# Reading a Minibinder's Interface with an HEPN Domain-Containing Protein

The target is an HEPN domain-containing protein from unclassified Betaproteobacteria; the sequence shown may be one domain of it.

Target sequence: MTRDQHLAKALRIVASLRKIPPDANPICVIDGAVIAGYHLGNLLLHGAAVLPDDQHANTPSKLPVPPSRLPTAIQPAFAAFTGLEKLRQEYVRSPAACNASHAKRAWQLLEDMMRAVS

Starting minibinder: FPLYRRLLRPLEAVAPRGLTEDEEFLMDELESARASMESVEEQARAGASPELVAAIRAHIEESLRYIHDLYVEEVGQ

Predicted structure:
């Protein structure tokens, strides 16, 4: 998937998320933020030539190198993506109670990633 | 959510033999979509507004389309 295809899919997910208040469905907001983050993360990996366009990283934990060894320019975005993955593991994929503050944190992390691509 | 079952069924069929890394990723993504689906169903039962439920359901369909696109690219289906 190319950089433009990732961007278009990320923007489609973000537009859908903006219709859902974080306090209305925190689980859905966090999961959607991770999906948008997946696309933005791969966009950044292609832009930095870490991965060719015909490859992708499914999650930050499956990168061929640790996030700390990525180009410095994209490291903050991948710190944000790692934070999104942790929120989903804790509050979407486990029985822990999920609330609006968790969803707002996910939005903040997603916005950090969006700034990195703009 | 008929796309959810269409994505889940083939993965469950091969699960006993051991999933590939890509199939495990798709299963994990489907589990997150299931959590969202269960959450909106609870809200609908509790009387949440039809407009809000519709917006959340539409977003969940976008999430399932994302998983479908991954499945096509990774498994070639």
């Amino acid at each position: 998937m190319t950089r433009d295809q990732h961007l278009a899919k990320a923007l489609r997910i973000v537009a859908s998320l903006r219709k859902i208040p974080p306090d209305a469905n925190p689980i859905c907001v966090i999961d959607g933020a991770v999906i948008a983050g997946y696309h933005l993360g791969n966009l950044l990996l292609h832009g930095a030539a870490v991965l060719p366009d015909d490859q992708h990283a499914n999650t930050p934990s499956k990168l061929p190198v640790p996030p700390s060894r990525l180009p410095t320019a994209i490291q903050p975005a991948f710190a944000a993506f790692t934070g999104l993955e942790k929120l989903r593991q804790e509050y979407v994929r486990s029985p822990a109670a999920c609330n609006a503050s968790h969803a707002k944190r996910a939005w903040q992390l997603l916005e950090d990633m969006m700034r990195a691509v703009s | 959510f008929p796309l959810y079952r269409r994505l889940l069924r083939p993965l469950e069929a091969v699960a006993p033999r051991g999933l590939t890394e890509d199939e495990e990723f798709l299963m994990d993504e489907l589990e997150s979509a299931r959590a969202s689906m269960e959450s909106v169903e609870e809200q609908a039962r509790a009387g949440a507004s039809p407009e809000l439920v519709a917006a959340i359901r539409a977003h969940i369909e976008e999430s399932l389309r994302y998983i479908h696109d991954l499945y096509v690219e990774e498994v070639g289906q």

The structures and the shifts in binding described here are a computer model's predictions; none of them has been observed in an experiment.

## 1. Ser36Ala

Ser36, on the binder's helix 2, rests against the target's Cys28. What happens if Ser36Ala removes its hydroxyl and leaves only a methyl group?

Predicted binding is essentially unchanged, so the incumbent stays. Ala36 still touches Cys28. The likely reading is that the hydroxyl contributes little here, and that a small side chain is enough.

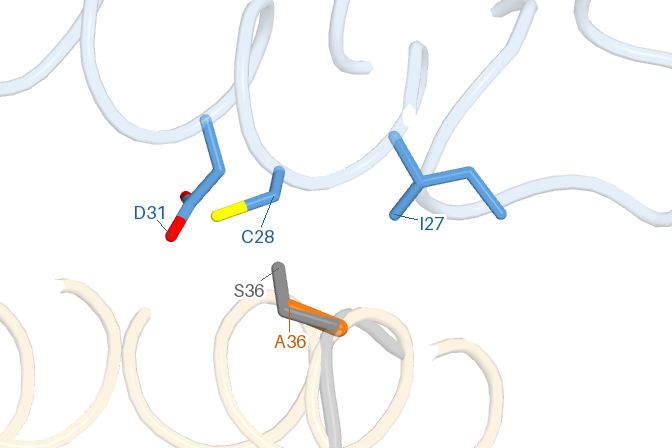
Ser36Ala near the target's Ile27, Cys28 and Asp31, with the old side chain in gray, the new one in orange and the target in blue. Each close-up shows one of several predicted models, with close polar atoms joined by dashes; the text follows the consensus of the predictions, so the two can differ.

## 2. Ile56Val

On helix 3, Ile56 reaches three target residues: Ile20, Asn25 and Cys28. Does the patch notice when Ile56Val trims this side chain by one carbon?

Hardly: predicted binding stays about level, and the incumbent is kept. Val56 touches the same three residues. Both side chains are greasy and branched, which probably explains why one can stand in for the other.

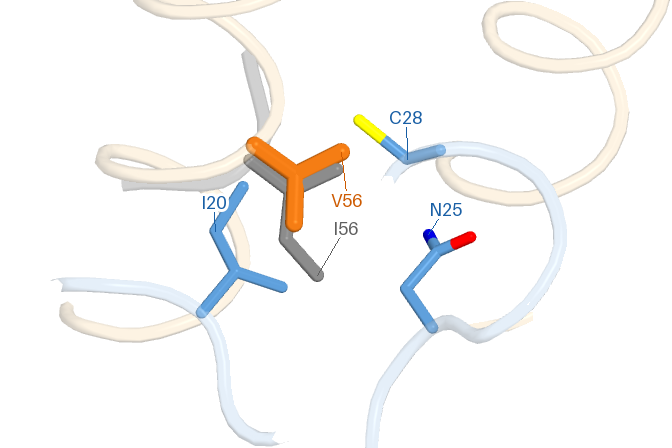
Ile56Val beside the target's Ile20, Asn25 and Cys28.

## 3. Glu29Ile

Glu29, on helix 2, forms salt bridges with the target's Arg88 and Arg93. Could a greasy side chain do as well in its place, as in Glu29Ile?

Predicted binding is weaker, and the mutation is dropped. Ile29 finds the target's Tyr38, but both salt bridges are gone, and so are the hydrogen bonds that the binder's Asp28 and Ser32 make to Arg93. Ile cannot pair with a positive charge, and that is probably much of the cost.

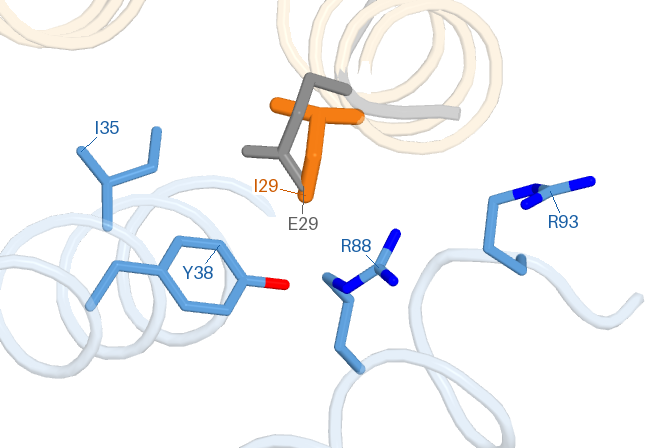
Glu29Ile near the target's Ile35, Tyr38, Arg88 and Arg93.

## 4. Ser36Asp

Back to Ser36 and its contact with the target's Cys28. If this site accepts a methyl group, will it also accept the negative charge of Ser36Asp?

Here predicted binding is much weaker, and the incumbent stands. The model no longer settles on a dependable placement for the complex, so there are no new contacts to read. A plausible reason is that Asp36 brings a charge to a spot where the old residue touched only uncharged Cys28.

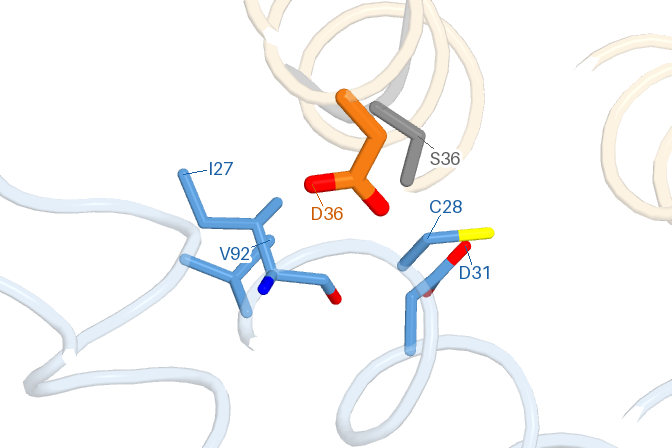
Ser36Asp laid onto the earlier design's pose, near the target's Ile27, Cys28, Asp31 and Val92.

## 5. Asp69Glu

Asp69, on helix 3, forms a salt bridge with the target's Lys9. Asp69Glu keeps the charge and lengthens the side chain by one carbon. Is charge all that matters?

Apparently not, since predicted binding is weaker and Asp69 is retained. Glu69 still pairs with Lys9, but elsewhere the binder's Glu21 loses its contact with Lys62, and Glu74 no longer rests against His56. The extra length may fit less well, though the contacts do not prove it.

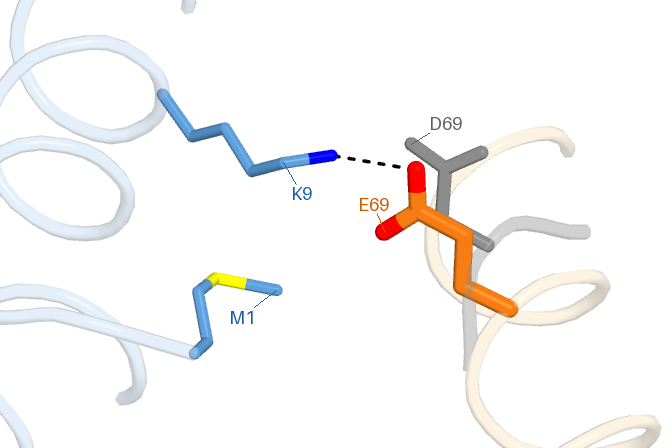
Asp69Glu near the target's Met1 and Lys9.

## 6. Ser39Asp

Ser39, on helix 2, hydrogen-bonds to the target's Asn25. Asp can form hydrogen bonds too, so what does Ser39Asp do?

Predicted binding is weaker, and the incumbent goes on unchanged. Asp39 does keep the bond to Asn25, yet nearby the binder's Gln43 no longer rests against Asn25, and Ser36 loses Cys28. One inference is that the new charge carries a cost, as no positively charged target residue pairs with it.

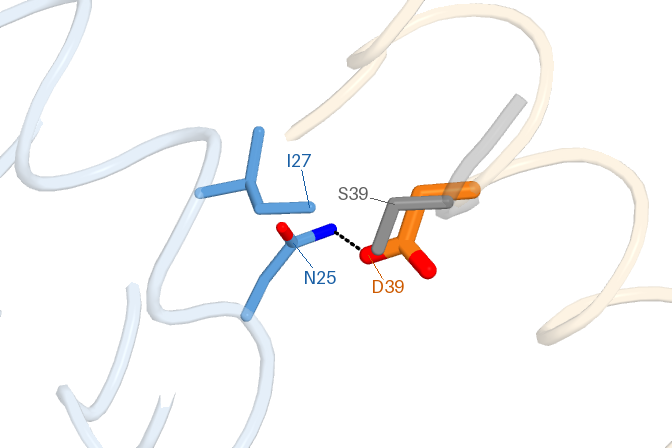
Ser39Asp near the target's Asn25 and Ile27.

## 7. Phe25Glu

Phe25, on helix 2, lies against the target's Asn58 and Thr59, with Lys62 close by. Would Phe25Glu, which offers that lysine a negative partner, be a good exchange?

Predicted binding is weaker, so Phe25 remains. The expected partner does appear: Glu25 forms a salt bridge with Lys62 and a hydrogen bond to Asn58. These gains seem not to repay the loss of a large aromatic surface.

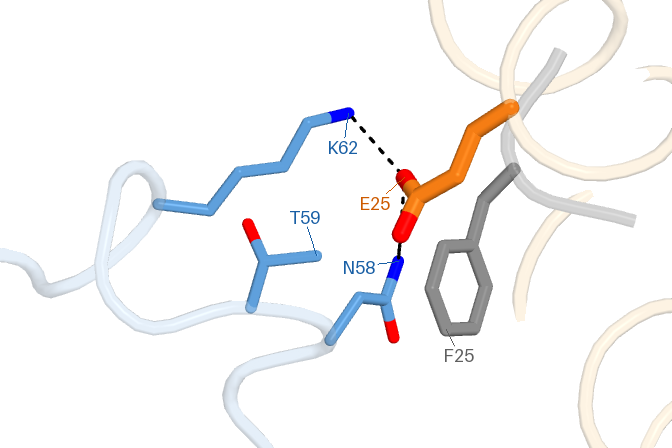
Phe25Glu near the target's Asn58, Thr59 and Lys62.

## 8. Glu29Tyr

Glu29 and its salt bridges to Arg88 and Arg93 come up again. This time the replacement is large, aromatic and able to hydrogen-bond: Glu29Tyr. Is that enough to replace a charge?

It is not, by the model's account: predicted binding is weaker, and the incumbent holds. Tyr29 gathers contacts with the target's Val34, Ile35 and Arg88, but neither salt bridge survives. As with Ile at this position, added surface probably fails to make up for the missing negative charge.

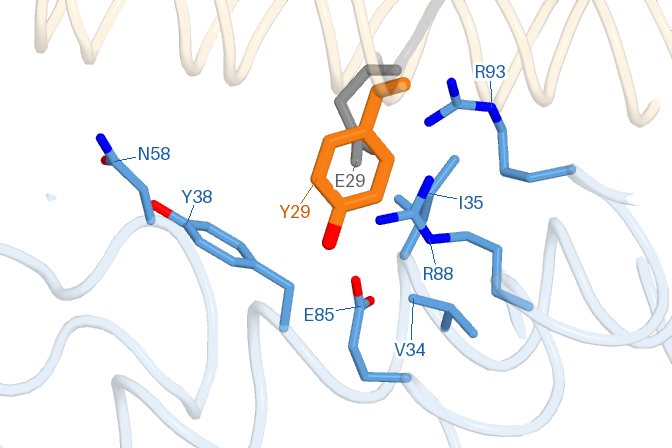
Glu29Tyr near the target's Val34, Ile35, Tyr38, Asn58, Glu85, Arg88 and Arg93.

## 9. Glu74Phe

Near the end of helix 3, Glu74 hydrogen-bonds to the target's His56 and rests against it. What if Glu74Phe gives up that bond for an aromatic ring?

Predicted binding is stronger, and the mutation enters the incumbent. Phe74 keeps its place against His56. Elsewhere, the binder's Asp22 gains hydrogen bonds to His56 and Asn58, and Phe25 reaches Tyr38. A ring probably suits the face of another ring better than a charged chain does.

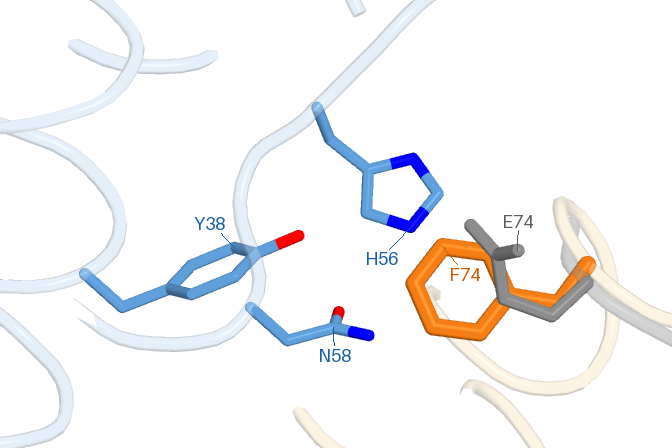
Glu74Phe near the target's Tyr38, His56 and Asn58.

## 10. Ala35Val

Ala35, on helix 2, only grazes the target's Ile27 and Val92. Is there room for the two extra carbons of Ala35Val?

There seems to be. Predicted binding is stronger, and Val35 joins Phe74 in the incumbent. Val35 now sits firmly against both Ile27 and Val92, and the likely gain is simply more greasy surface meeting greasy surface.

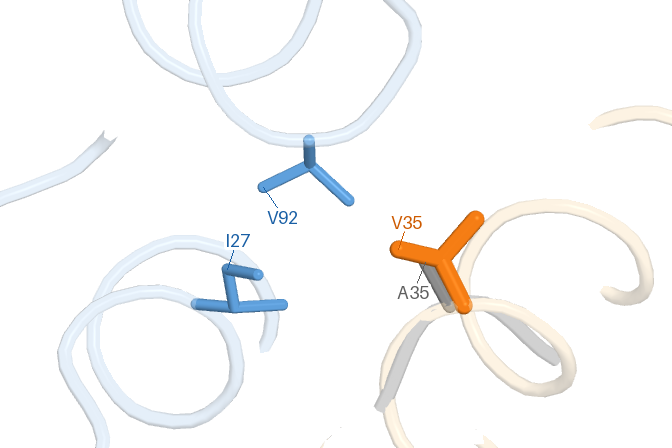
Ala35Val beside the target's Ile27 and Val92.

## 11. His59Met

His59, on helix 3, hydrogen-bonds to the target's Ser16 and also lies against Ser16, Leu17 and Ile20. With greasy neighbors like these, does His59Met fit better?

Predicted binding is weaker, and His59 stays. Met59 touches more residues, namely Ile13, Leu17, Ile20, Cys28 and Gly32, but it loses the hydrogen bond to Ser16. That lost polar contact is a likely part of the cost.

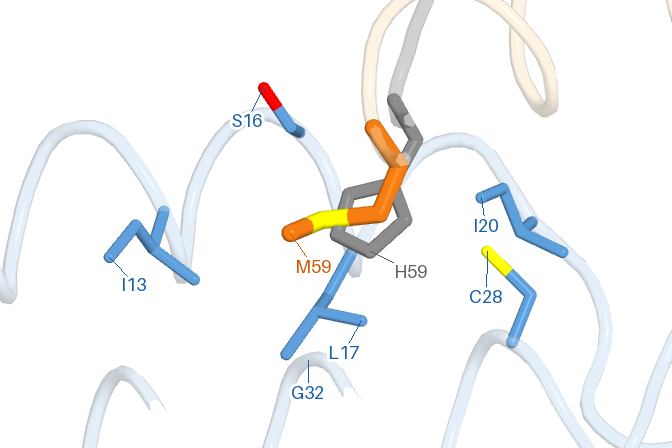
His59Met near the target's Ile13, Ser16, Leu17, Ile20, Cys28 and Gly32.

## 12. Gly76Leu

Gly76, near the binder's C-terminus, has no steady contact with the target. Can Gly76Leu matter at all?

Predicted binding is stronger, and Leu76 is carried forward. Yet Leu76 has no steady contact with the target either, so the contacts do not explain the gain. Gly is the most flexible residue, and replacing it may steady the end of the helix, but that is only a guess.

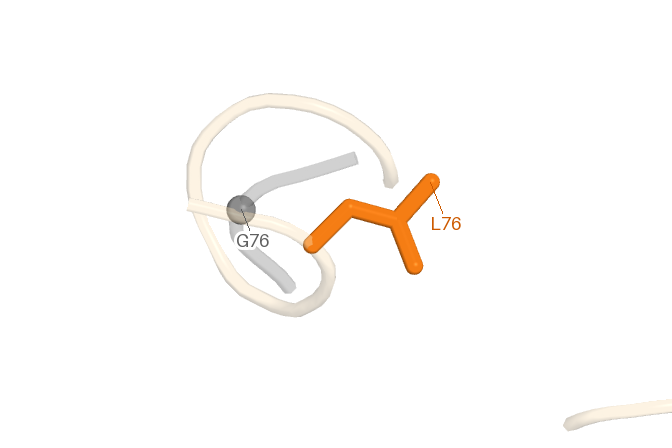
Gly76Leu, with no target residue close enough to be drawn.

## 13. Tyr66Asp

Tyr66, on helix 3, lies against the target's Ile35, Tyr38 and His39. What becomes of this spot when Tyr66Asp swaps the ring for a short acid?

Predicted binding is about the same, and the incumbent keeps its Tyr. Asp66 gives up Ile35 and Tyr38 but forms a salt bridge with Lys9 and a hydrogen bond to His39. The new polar contacts probably offset the lost aromatic ones.

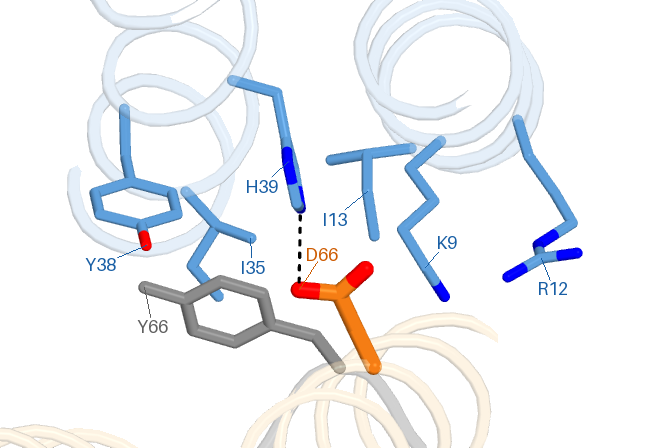
Tyr66Asp near the target's Lys9, Arg12, Ile13, Ile35, Tyr38 and His39.

## 14. Phe74Val

Phe74 rests against the target's His56. Is any greasy side chain sufficient there, even the smaller one of Phe74Val?

Predicted binding is much weaker, and Phe74 is kept. Val74 merely grazes His56, while the binder's Asp22 loses its hydrogen bond to His56 and Phe25 its contact with Tyr38. Size and aromatic character both seem to count here, and this swap cannot separate them.

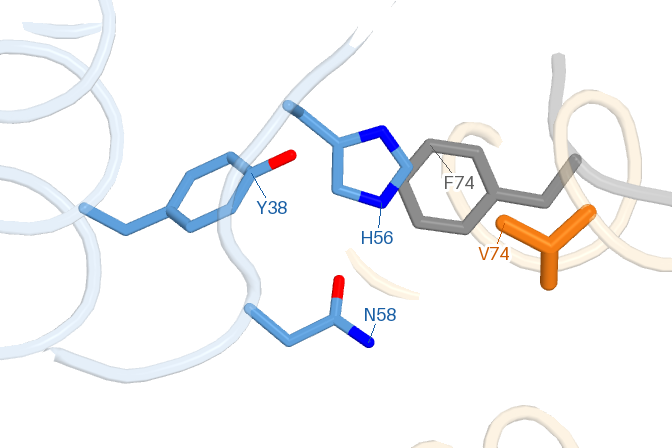
Phe74Val near the target's Tyr38, His56 and Asn58.

## 15. Glu31Ala

Glu31, on helix 2, makes no steady contact with the target. Does Glu31Ala, which erases its charge, change anything?

Predicted binding barely moves, and the incumbent stays. Ala31 has no steady contact either. Elsewhere the salt bridge between the binder's Glu21 and the target's Lys62 disappears, which hints that this pair adds little.

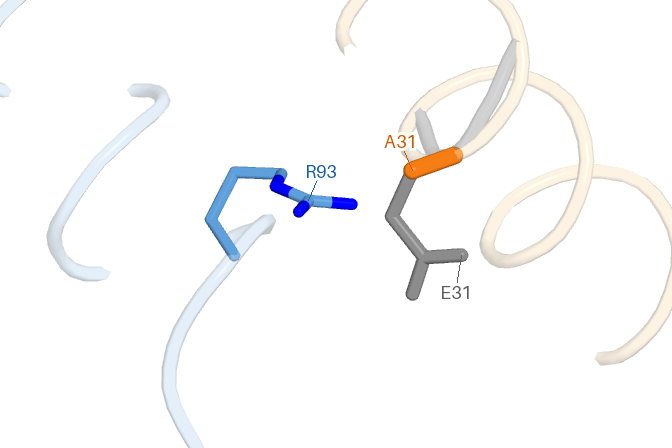
Glu31Ala near the target's Arg93.

## 16. Glu62Gln

Glu62, on helix 3, forms a salt bridge with the target's Arg12 and rests against it. Glu62Gln keeps nearly the same size and shape but removes the charge. Which of the two matters?

Predicted binding is much weaker, so Glu62 stays. Gln62 only skims Arg12, Ile13 and Ser16. With size almost constant, the lost negative charge is the likeliest cause.

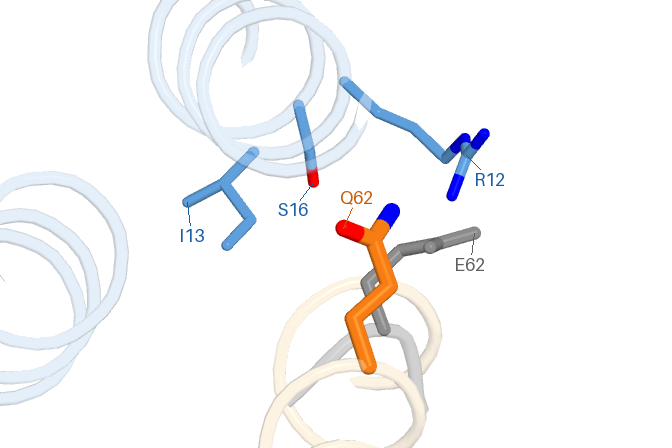
Glu62Gln near the target's Arg12, Ile13 and Ser16.

## The final design

The last incumbent is the overall best, carrying Glu74Phe + Ala35Val + Gly76Leu. Its predicted binding is much stronger than the starting design's.

Final minibinder: FPLYRRLLRPLEAVAPRGLTEDEEFLMDELESARVSMESVEEQARAGASPELVAAIRAHIEESLRYIHDLYVEFVLQ

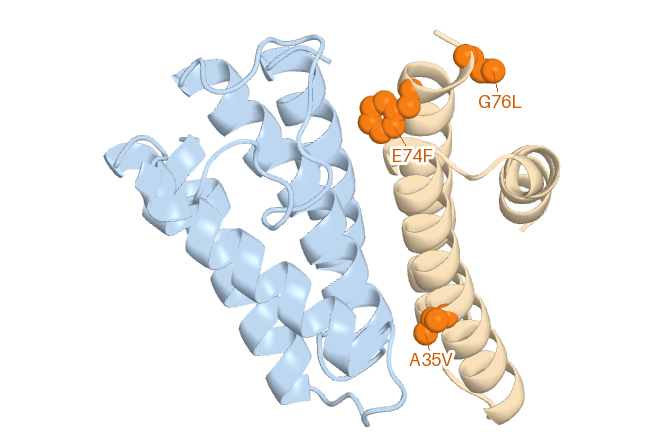
The whole final complex, with the target in pale blue, the binder in pale orange and the side chains that differ from the start as orange spheres.

## What this target wants from a binder

The predictions favor negative charge opposite the target's basic residues. Glu62 faces Arg12, and Glu29 faces Arg88 and Arg93; neutral replacements at either position weaken predicted binding. Asp69 faces Lys9, where the shorter acid is preferred to Glu.

They favor aromatic rings at two places: Phe74 against His56, ahead of both Glu and Val, and Phe25 by Asn58 and Thr59, ahead of Glu. Greasy, branched side chains suit position 35, against Ile27 and Val92, and position 56, where Ile and Val do equally well. His59 is favored over Met beside Ser16.

Near Cys28 and Asn25, the model prefers small, uncharged side chains: Ser or Ala at position 36, and Ser rather than Asp at 39. Position 66 accepts Tyr or Asp, and position 31 accepts Glu or Ala. Leu76 helps for reasons the contacts do not show.

What the predictions advise against is placing an acid where no basic partner answers it, giving up an established charge pair for greasy surface, or shrinking the ring at position 74.